# Side-chain chemistry at the interface of a minibinder with a Succinimonas DUF493 protein

A site that mixes exposed hydrocarbon with charge poses a chemical problem: a binder must cover the nonpolar surface while giving partners to the polar groups it takes from water. The target here, a DUF493 domain-containing protein from Succinimonas, presents such a mixture across helices, strands and loops. The binder is a helical protein of 75 residues.

Target sequence: MIAAAFGEVLNFPCSVKFRFIGENSGELHDNVRKFFTEDLRIVPAEIAPGRISKNGRYLTLNVTVEVSSEDMMNTVYREGARVPLVVHVL

Starting design: MTEKREEIAKRLLNFLKEQAEEIIRFGYDSEQLQEIRNILLNEFEKIKRLLGWDSKEDIEEFEIFLDKIFKSKNR

In silico complex, binder last:
Amino acid sequence: MIAAAFGEVLNFPCSVKFRFIGENSGELHDNVRKFFTEDLRIVPAEIAPGRISKNGRYLTLNVTVEVSSEDMMNTVYREGARVPLVVHVL
Amino acid sequence: MTEKREEIAKRLLNFLKEQAEEIIRFGYDSEQLQEIRNILLNEFEKIKRLLGWDSKEDIEEFEIFLDKIFKSKNR
């Protein structure tokens, strides 16, 4: 997992940008926001839409959030991929 | 020191390669695969900067790997 590799180079707490790639639906942003605020109980500093093709099927959301531990980072990668409409977390 | 940083970077590179192989099996279209390719390459570059390791050969090798795996599966 990416978090295991990053744990050797990061000093927590630190600011991390995650990329949530999901289906391009009006619900994706809320689904991702609620994952952080309701499941992880933290407010991201920013959730910004990344690039989208106007005819593209997928949307990338760039989520900047303070990560307090390697465990939290692992949780974001593992549980974030299970968020409705999310396909991959990078 | 340099040897340990290189070992860490190679481990991270292998992890990114495994992630790329999982991603290609999902079935993204070519436009999305190009975006993901750029994300993975930029992440490896950022990791190398954090480690202070500036070998350009490893970045070129990773880019060739990504082009091979994403282009050969693109239809």
């Amino acid at each position: 997992m990416i978090a295991a590799a990053f744990g050797e180079v990061l000093n927590f707490p630190c600011s991390v940008k995650f990329r949530f790639i999901g289906e391009n639906s009006g619900e994706l942003h809320d689904n991702v926001r609620k994952f952080f605020t309701e499941d992880l109980r933290i407010v991201p500093a920013e959730i910004a839409p990344g690039r989208i093709s106007k005819n593209g099927r997928y949307l990338t959301l760039n989520v900047t959030v303070e990560v307090s531990s390697e465990d939290m980072m692992n949780t974001v990668y593992r549980e974030g991929a299970r968020v409705p409409l999310v396909v991959h977390v990078l | 020191m340099t040897e340990k940083r290189e070992e860490i970077a190679k481990r991270l590179l292998n992890f990114l390669k495994e992630q790329a192989e999982e991603i290609i099996r999902f079935g993204y279209d070519s436009e999305q695969l190009q975006e993901i390719r750029n994300i993975l390459l930029n992440e490896f570059e950022k990791i190398k900067r954090l480690l202070g390791w500036d070998s350009k050969e490893d970045i070129e090798e990773f880019e060739i790997f990504l082009d091979k795996i994403f282009k050969s599966k693109n239809r």

None of these binders has been made or assayed, and all structures and outcomes are computed. Each variant is built from, and compared with, the best design so far.

## Phenylalanine 26 to valine

By the model's reckoning, the Val26 variant binds about as well as the starting design. In the binder's loop, Phe26 rests against the target's Tyr58, Val87 and His88. Valine keeps Tyr58 and Val87 but misses His88, suggesting that a smaller nonpolar group suffices here. Phenylalanine stays.

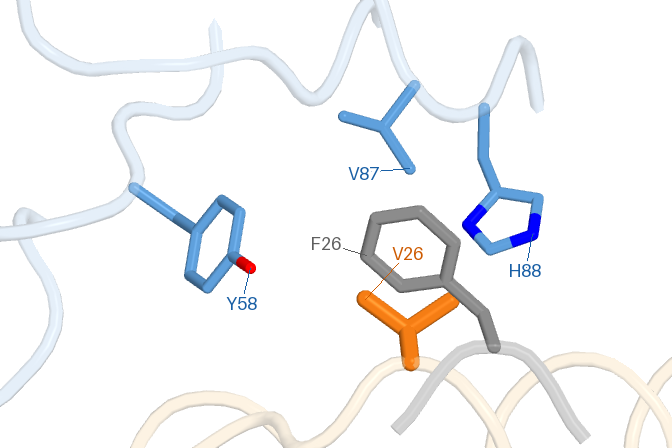
Phenylalanine 26 to valine beside the target's Tyr58, Val87 and His88, with the old side chain gray, the new one orange and target residues blue. These views use one predicted model apiece and draw its polar contacts as dashes; the discussion ignores those that don't recur across predictions.

## Tyrosine 28 to leucine and leucine 51 to methionine

The Leu28/Met51 variant is predicted to bind more weakly, and is discarded. The binder's loop residue Tyr28 lies against the target's Ile21, Tyr58, Val87 and His88, hydrogen-bonding to the last, while its Leu51, in the second helix, meets target Val9. Leucine cannot form that hydrogen bond, but the variant cannot be placed reliably, and either mutation could be responsible.

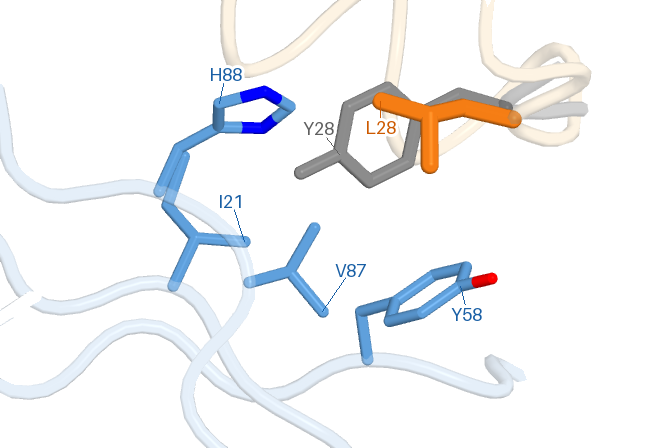
Tyrosine 28 to leucine, overlaid on the earlier pose, with target Ile21, Tyr58, Val87 and His88.

## Phenylalanine 26 to proline, glutamate 31 to alanine and isoleucine 39 to arginine

The computed effect of Pro26, Ala31 and Arg39 together is strongly unfavorable, and none is kept. In the binder's second helix, Glu31 only grazes target Ser53, whereas Ile39 lies against target Arg19 and Leu90. With no dependable pose, the cause is uncertain: arginine may be repelled by Arg19, or proline may distort the loop.

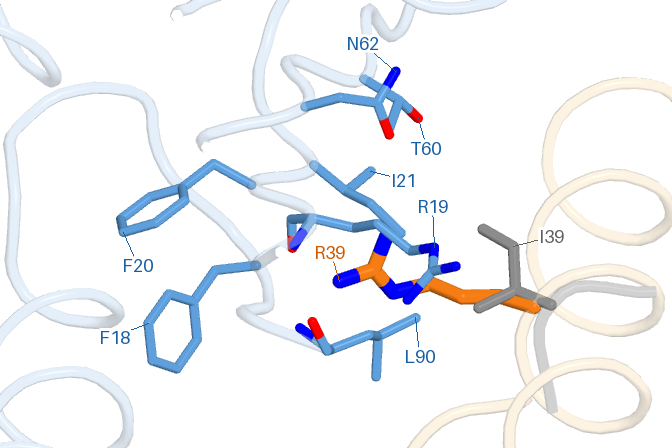
Isoleucine 39 to arginine, overlaid on the earlier pose, near target Arg19, Ile21 and Leu90.

## Isoleucine 23 to arginine, tyrosine 28 to lysine and glutamate 31 to arginine

The binder carrying Arg23, Lys28 and Arg31 is predicted to bind far more weakly, and is dropped. Its position on the target is unresolved. Ile23, in the binder's first helix, and Tyr28 both previously covered target His88. The added positive charge plausibly suits neither that surface nor the target's Arg51, Lys54 and Arg57.

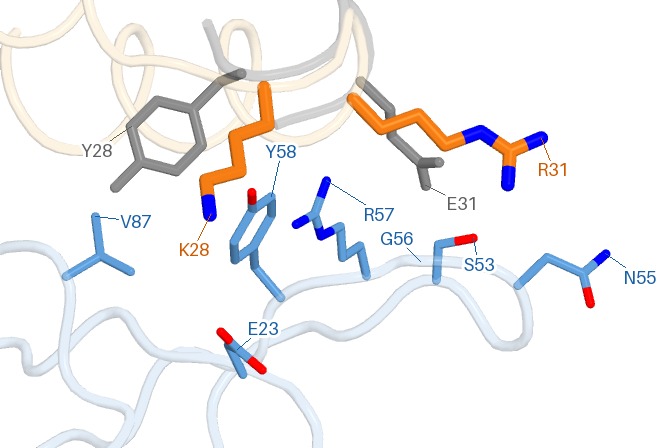
Tyrosine 28 to lysine and glutamate 31 to arginine, overlaid on the earlier pose, near target Ser53, Arg57 and Tyr58.

## Phenylalanine 15 to tryptophan

Predicted binding is enhanced by Trp15, and this variant becomes the best design so far. From the binder's first helix, phenylalanine touches the target's Met1 and Ile2. Tryptophan gives up Met1, keeps Ile2 and reaches Phe6 and Tyr77, so its larger ring probably buries more nonpolar surface. Elsewhere, binder Asp29 gains a hydrogen bond to target Ser53.

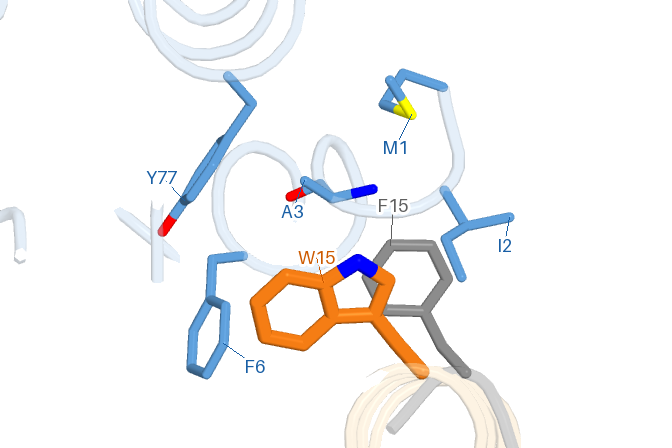
Phenylalanine 15 to tryptophan among target Met1, Ile2, Phe6 and Tyr77.

## Glutamine 19 to arginine and isoleucine 39 to threonine

In modelled binding, the Arg19/Thr39 variant is a step backward, and is not retained. In the binder's first helix, Gln19 lies against target Leu90; arginine instead hydrogen-bonds to the backbone of target Val89. Thr39 still meets the target's Arg19 but also leaves Leu90. Uncovering that leucine may be the cost, although binder Ile36 now contacts it. Binder Glu35 gains a salt bridge to target Arg51, while Asp29 loses its hydrogen bond.

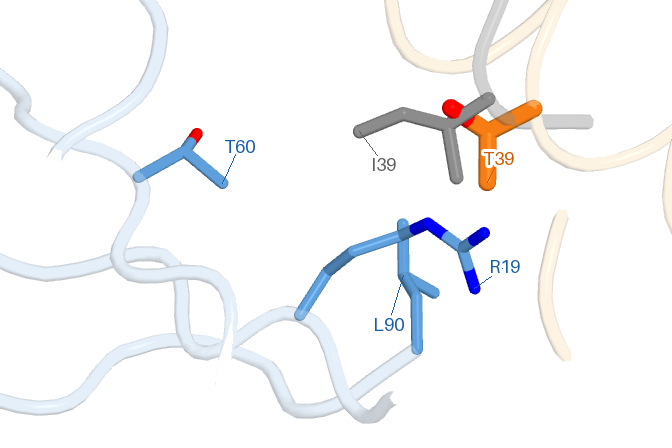
Isoleucine 39 to threonine near target Arg19, Thr60 and Leu90.

## Glutamine 19 to histidine, tyrosine 28 to aspartate and glutamate 31 to aspartate

The model makes the His19/Asp28/Asp31 variant a much weaker binder, with no trustworthy placement, and it is set aside. Aspartate at 28 replaces a ring against target Ile21, Tyr58 and His88 with a small charge that is costly to bury. At 31, it shortens a glutamate that by now forms a salt bridge with target Arg51. Neither effect can be separated from that of His19.

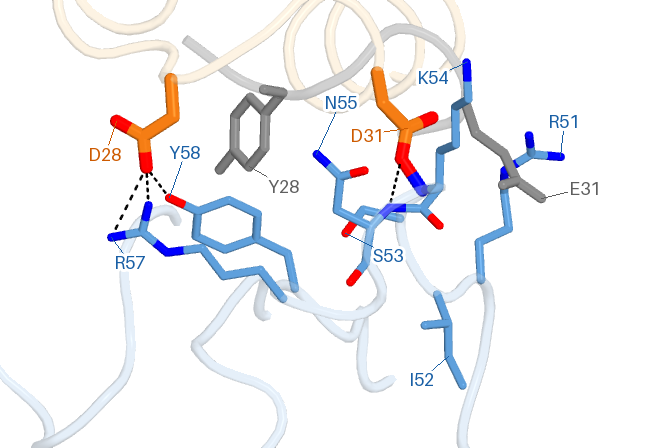
Glutamate 31 and tyrosine 28 to aspartate near target Arg51, Ser53, Arg57 and Tyr58.

## Isoleucine 23 to leucine, tyrosine 28 to arginine and leucine 51 to isoleucine

Against the best design so far, the Leu23/Arg28/Ile51 variant is predicted to bind much more weakly, and is discarded. The binder shifts on the target. Leu23 keeps target His88 and adds Ile21, and Ile51 keeps target Val9. Arg28, however, loses the tyrosine's contacts and sits near the like charge of target Arg57, making it the likeliest cause.

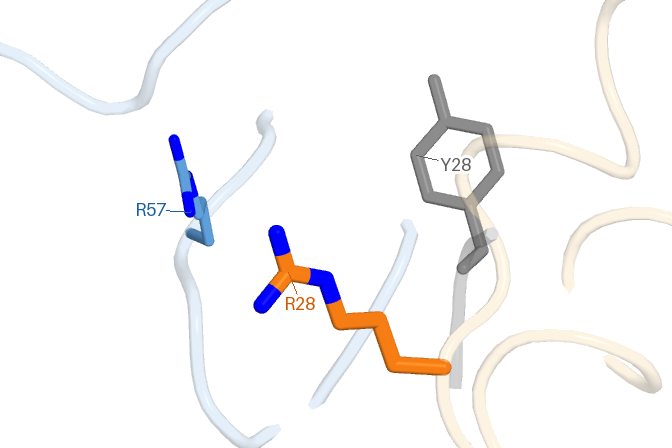
Tyrosine 28 to arginine near target Arg57, with the old binder overlaid on the new pose.

## Tryptophan 15 to methionine, tyrosine 28 to serine and aspartate 29 to glutamine

Met15, Ser28 and Gln29 are jointly computed to be very unfavorable, and are not kept. The variant has no reliable pose. It removes the binder's rings from both the target's Ile2, Phe6 and Tyr77 patch and its His88 region, and replaces the aspartate bonded to target Ser53. Lost aromatic surface is a plausible explanation.

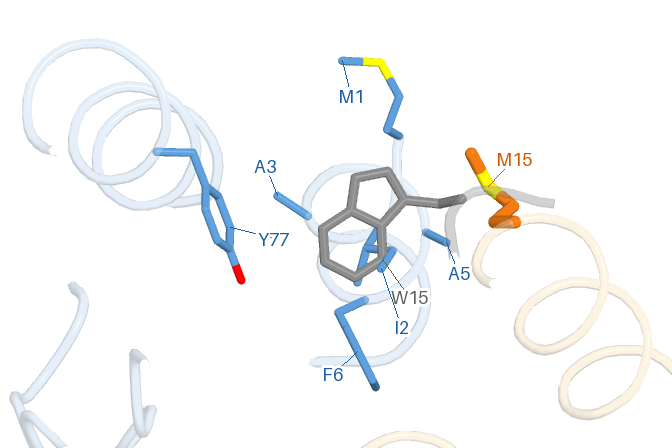
Tryptophan 15 to methionine near target Ile2, Phe6 and Tyr77.

## Glutamate 18 to tyrosine, glutamine 32 to arginine and glutamate 35 to arginine

With Tyr18, Arg32 and Arg35, the binder is expected to bind far more weakly, and it is dropped. Previously, its Glu18 only brushes target Ile2, its Gln32 brushes Ser53 and Tyr58, and its Glu35 lies along target Arg51, hydrogen-bonded to that residue's backbone. The new arginines may be repelled by this basic region, though the uncertain pose leaves that unconfirmed.

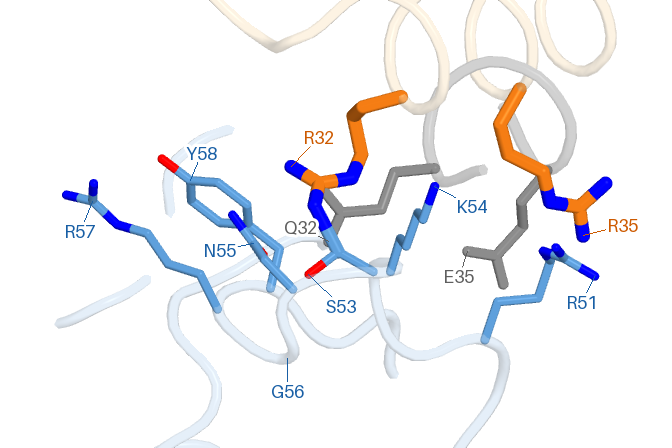
Glutamine 32 and glutamate 35 to arginine near target Arg51, Lys54, Arg57 and Tyr58.

## Glycine 27 to aspartate and glutamine 32 to phenylalanine

Asp27 and Phe32 together enhance predicted binding, and both are carried forward. In the binder's loop, glycine has no lasting contact, whereas aspartate hydrogen-bonds to target Asn55. In the second helix, phenylalanine replaces a marginal glutamine and settles against target Ile21, Arg51, Ile52 and Ser53. Binder Asp29 moves its hydrogen bond from target Ser53 to the Lys54 backbone, and Glu35 gains a salt bridge with Arg51. Both burial and polar pairing may contribute.

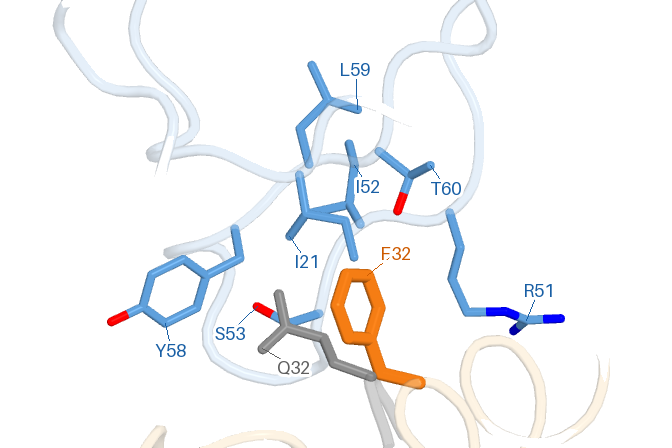
Glutamine 32 to phenylalanine among target Ile21, Arg51, Ile52, Ser53 and Tyr58.

## Lysine 4 to arginine, asparagine 14 to glutamate and glutamate 43 to glutamine

In predicted binding, the Arg4/Glu14/Gln43 variant is an improvement, and it becomes the best design so far. In the binder's first helix, Arg4 forms a salt bridge with target Glu8, which lysine hardly reached, and Glu14 meets target Ile2, where asparagine had no steady partner. Gln43, in the second helix, trades a salt bridge with target Arg19 for contact with Phe6. Binder Trp15 also gains target Ala4. No single mutation can be credited.

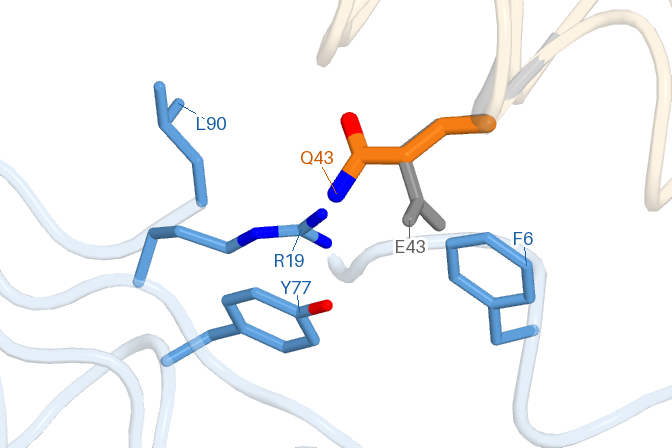
Glutamate 43 to glutamine near target Phe6, Arg19, Tyr77 and Leu90.

## Isoleucine 47 to tyrosine

By the model's estimate, the Tyr47 variant binds about as well as the best design so far, so isoleucine stays. From the binder's second helix, isoleucine touches target Phe6 and Val9, while tyrosine touches Phe6 and Leu10. The extra bulk seems to exchange one nonpolar contact for another, and other contacts lapse, including binder Arg11's salt bridge with target Glu8.

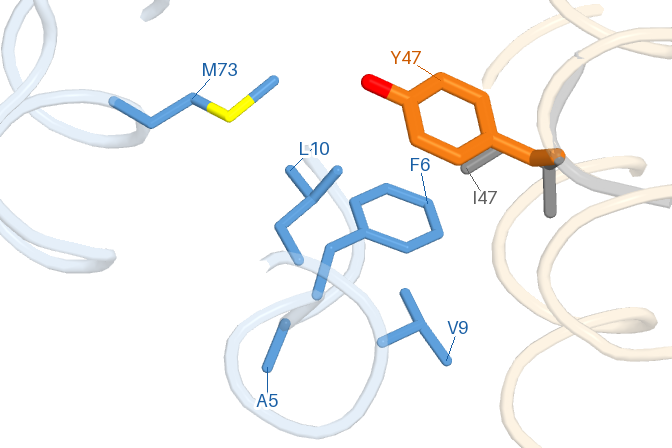
Isoleucine 47 to tyrosine near target Phe6, Val9 and Leu10.

## Tyrosine 28 to phenylalanine

The Phe28 variant is predicted to bind more weakly, and tyrosine is retained. Without the hydroxyl, the ring keeps target Tyr58 and meets Ile21, but loses both its contact and its hydrogen bond with His88. Binder Phe26 also leaves His88, and a new hydrogen bond to that histidine from binder Gln19 apparently does not compensate. This isolated mutation suggests that the hydroxyl matters, consistent with the decline of every earlier variant lacking Tyr28.

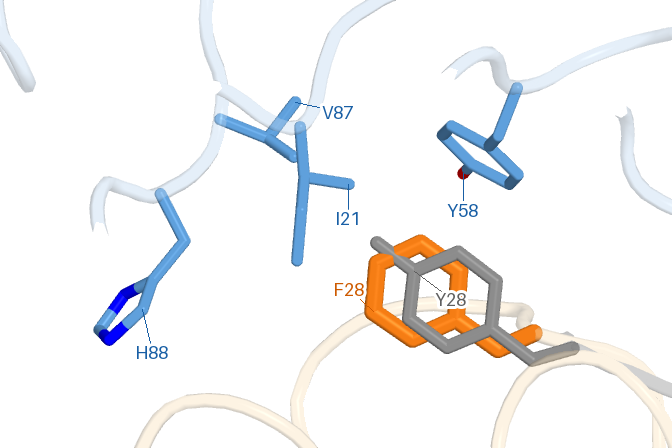
Tyrosine 28 to phenylalanine beside target Ile21, Tyr58, Val87 and His88.

## Glutamate 35 to aspartate

Asp35 has little computed effect on binding, and glutamate stays. Both side chains lie against target Arg51 and form a salt bridge with it. The flexible arginine probably accommodates either length, provided the negative charge remains.

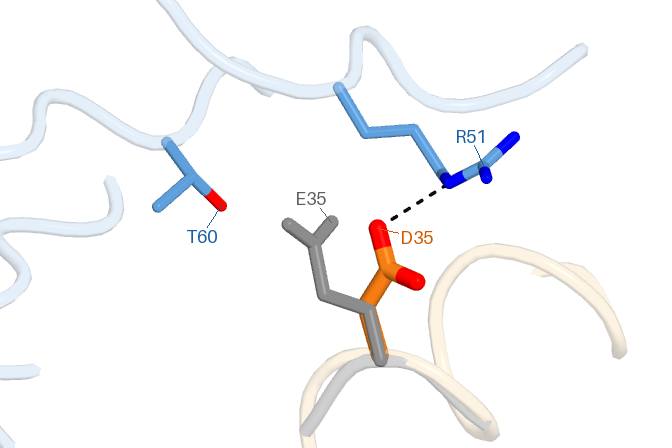
Glutamate 35 to aspartate near target Arg51 and Thr60.

## Glutamine 19 to methionine, aspartate 27 to valine and isoleucine 36 to leucine

The Met19/Val27/Leu36 binder is predicted to bind far more weakly, and is discarded. Valine cannot reproduce Asp27's hydrogen bond to target Asn55 or the salt bridge it now makes with Arg57. The other mutations alter side chains touching target Leu90 and Ile21. Since the variant cannot be placed with confidence, their shares remain unknown.

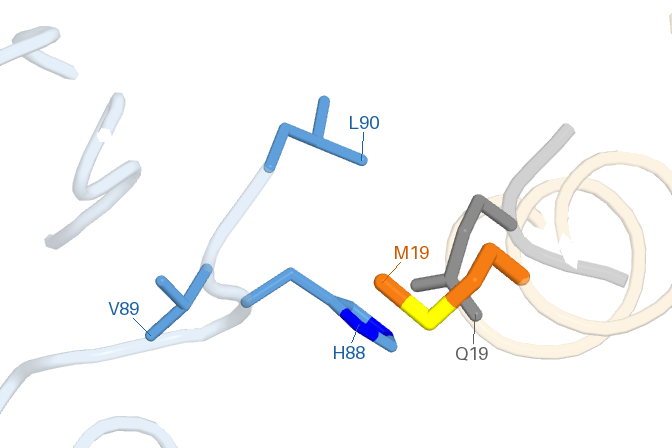
Glutamine 19 to methionine near target His88, Val89 and Leu90.

## The final design

The best design overall carries Arg4, Glu14, Trp15, Asp27, Phe32 and Gln43. It is predicted to bind far better than the starting design, with a confidently modelled interface.

Final sequence: MTERREEIAKRLLEWLKEQAEEIIRFDYDSEFLQEIRNILLNQFEKIKRLLGWDSKEDIEEFEIFLDKIFKSKNR

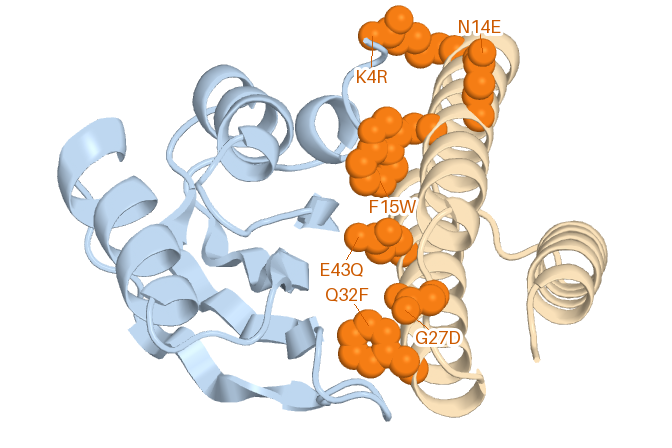
The final complex, with the target pale blue, the binder pale orange and side chains that differ from the start as orange spheres.

## What the target wants from a binder

The predictions favor aromatic anchors, most clearly tryptophan at binder position 15, against target Ile2 and Tyr77, and tyrosine at 28, hydrogen-bonded to target His88. Phenylalanine at 32 covers the target's Ile21 and adjacent loop, though it was introduced only alongside Asp27. Nonpolar side chains at binder positions 23, 26, 36, 39, 40, 47, 50 and 51 complete the surface, with some latitude in size at 26 and 47.

Around these anchors, the models favor complementary charge: acidic binder residues at 27, 31 and 35 facing the target's Arg57 and Arg51, Asp29 bonded to the target's Lys54 backbone, and arginines at 4 and 11 facing its Glu8. They argue against replacing Tyr28, even with phenylalanine. Less directly, since these mutations always came with others, they discourage positive charge at binder positions 28, 31, 32, 35 and 39, and the loss of nonpolar cover over target Leu90.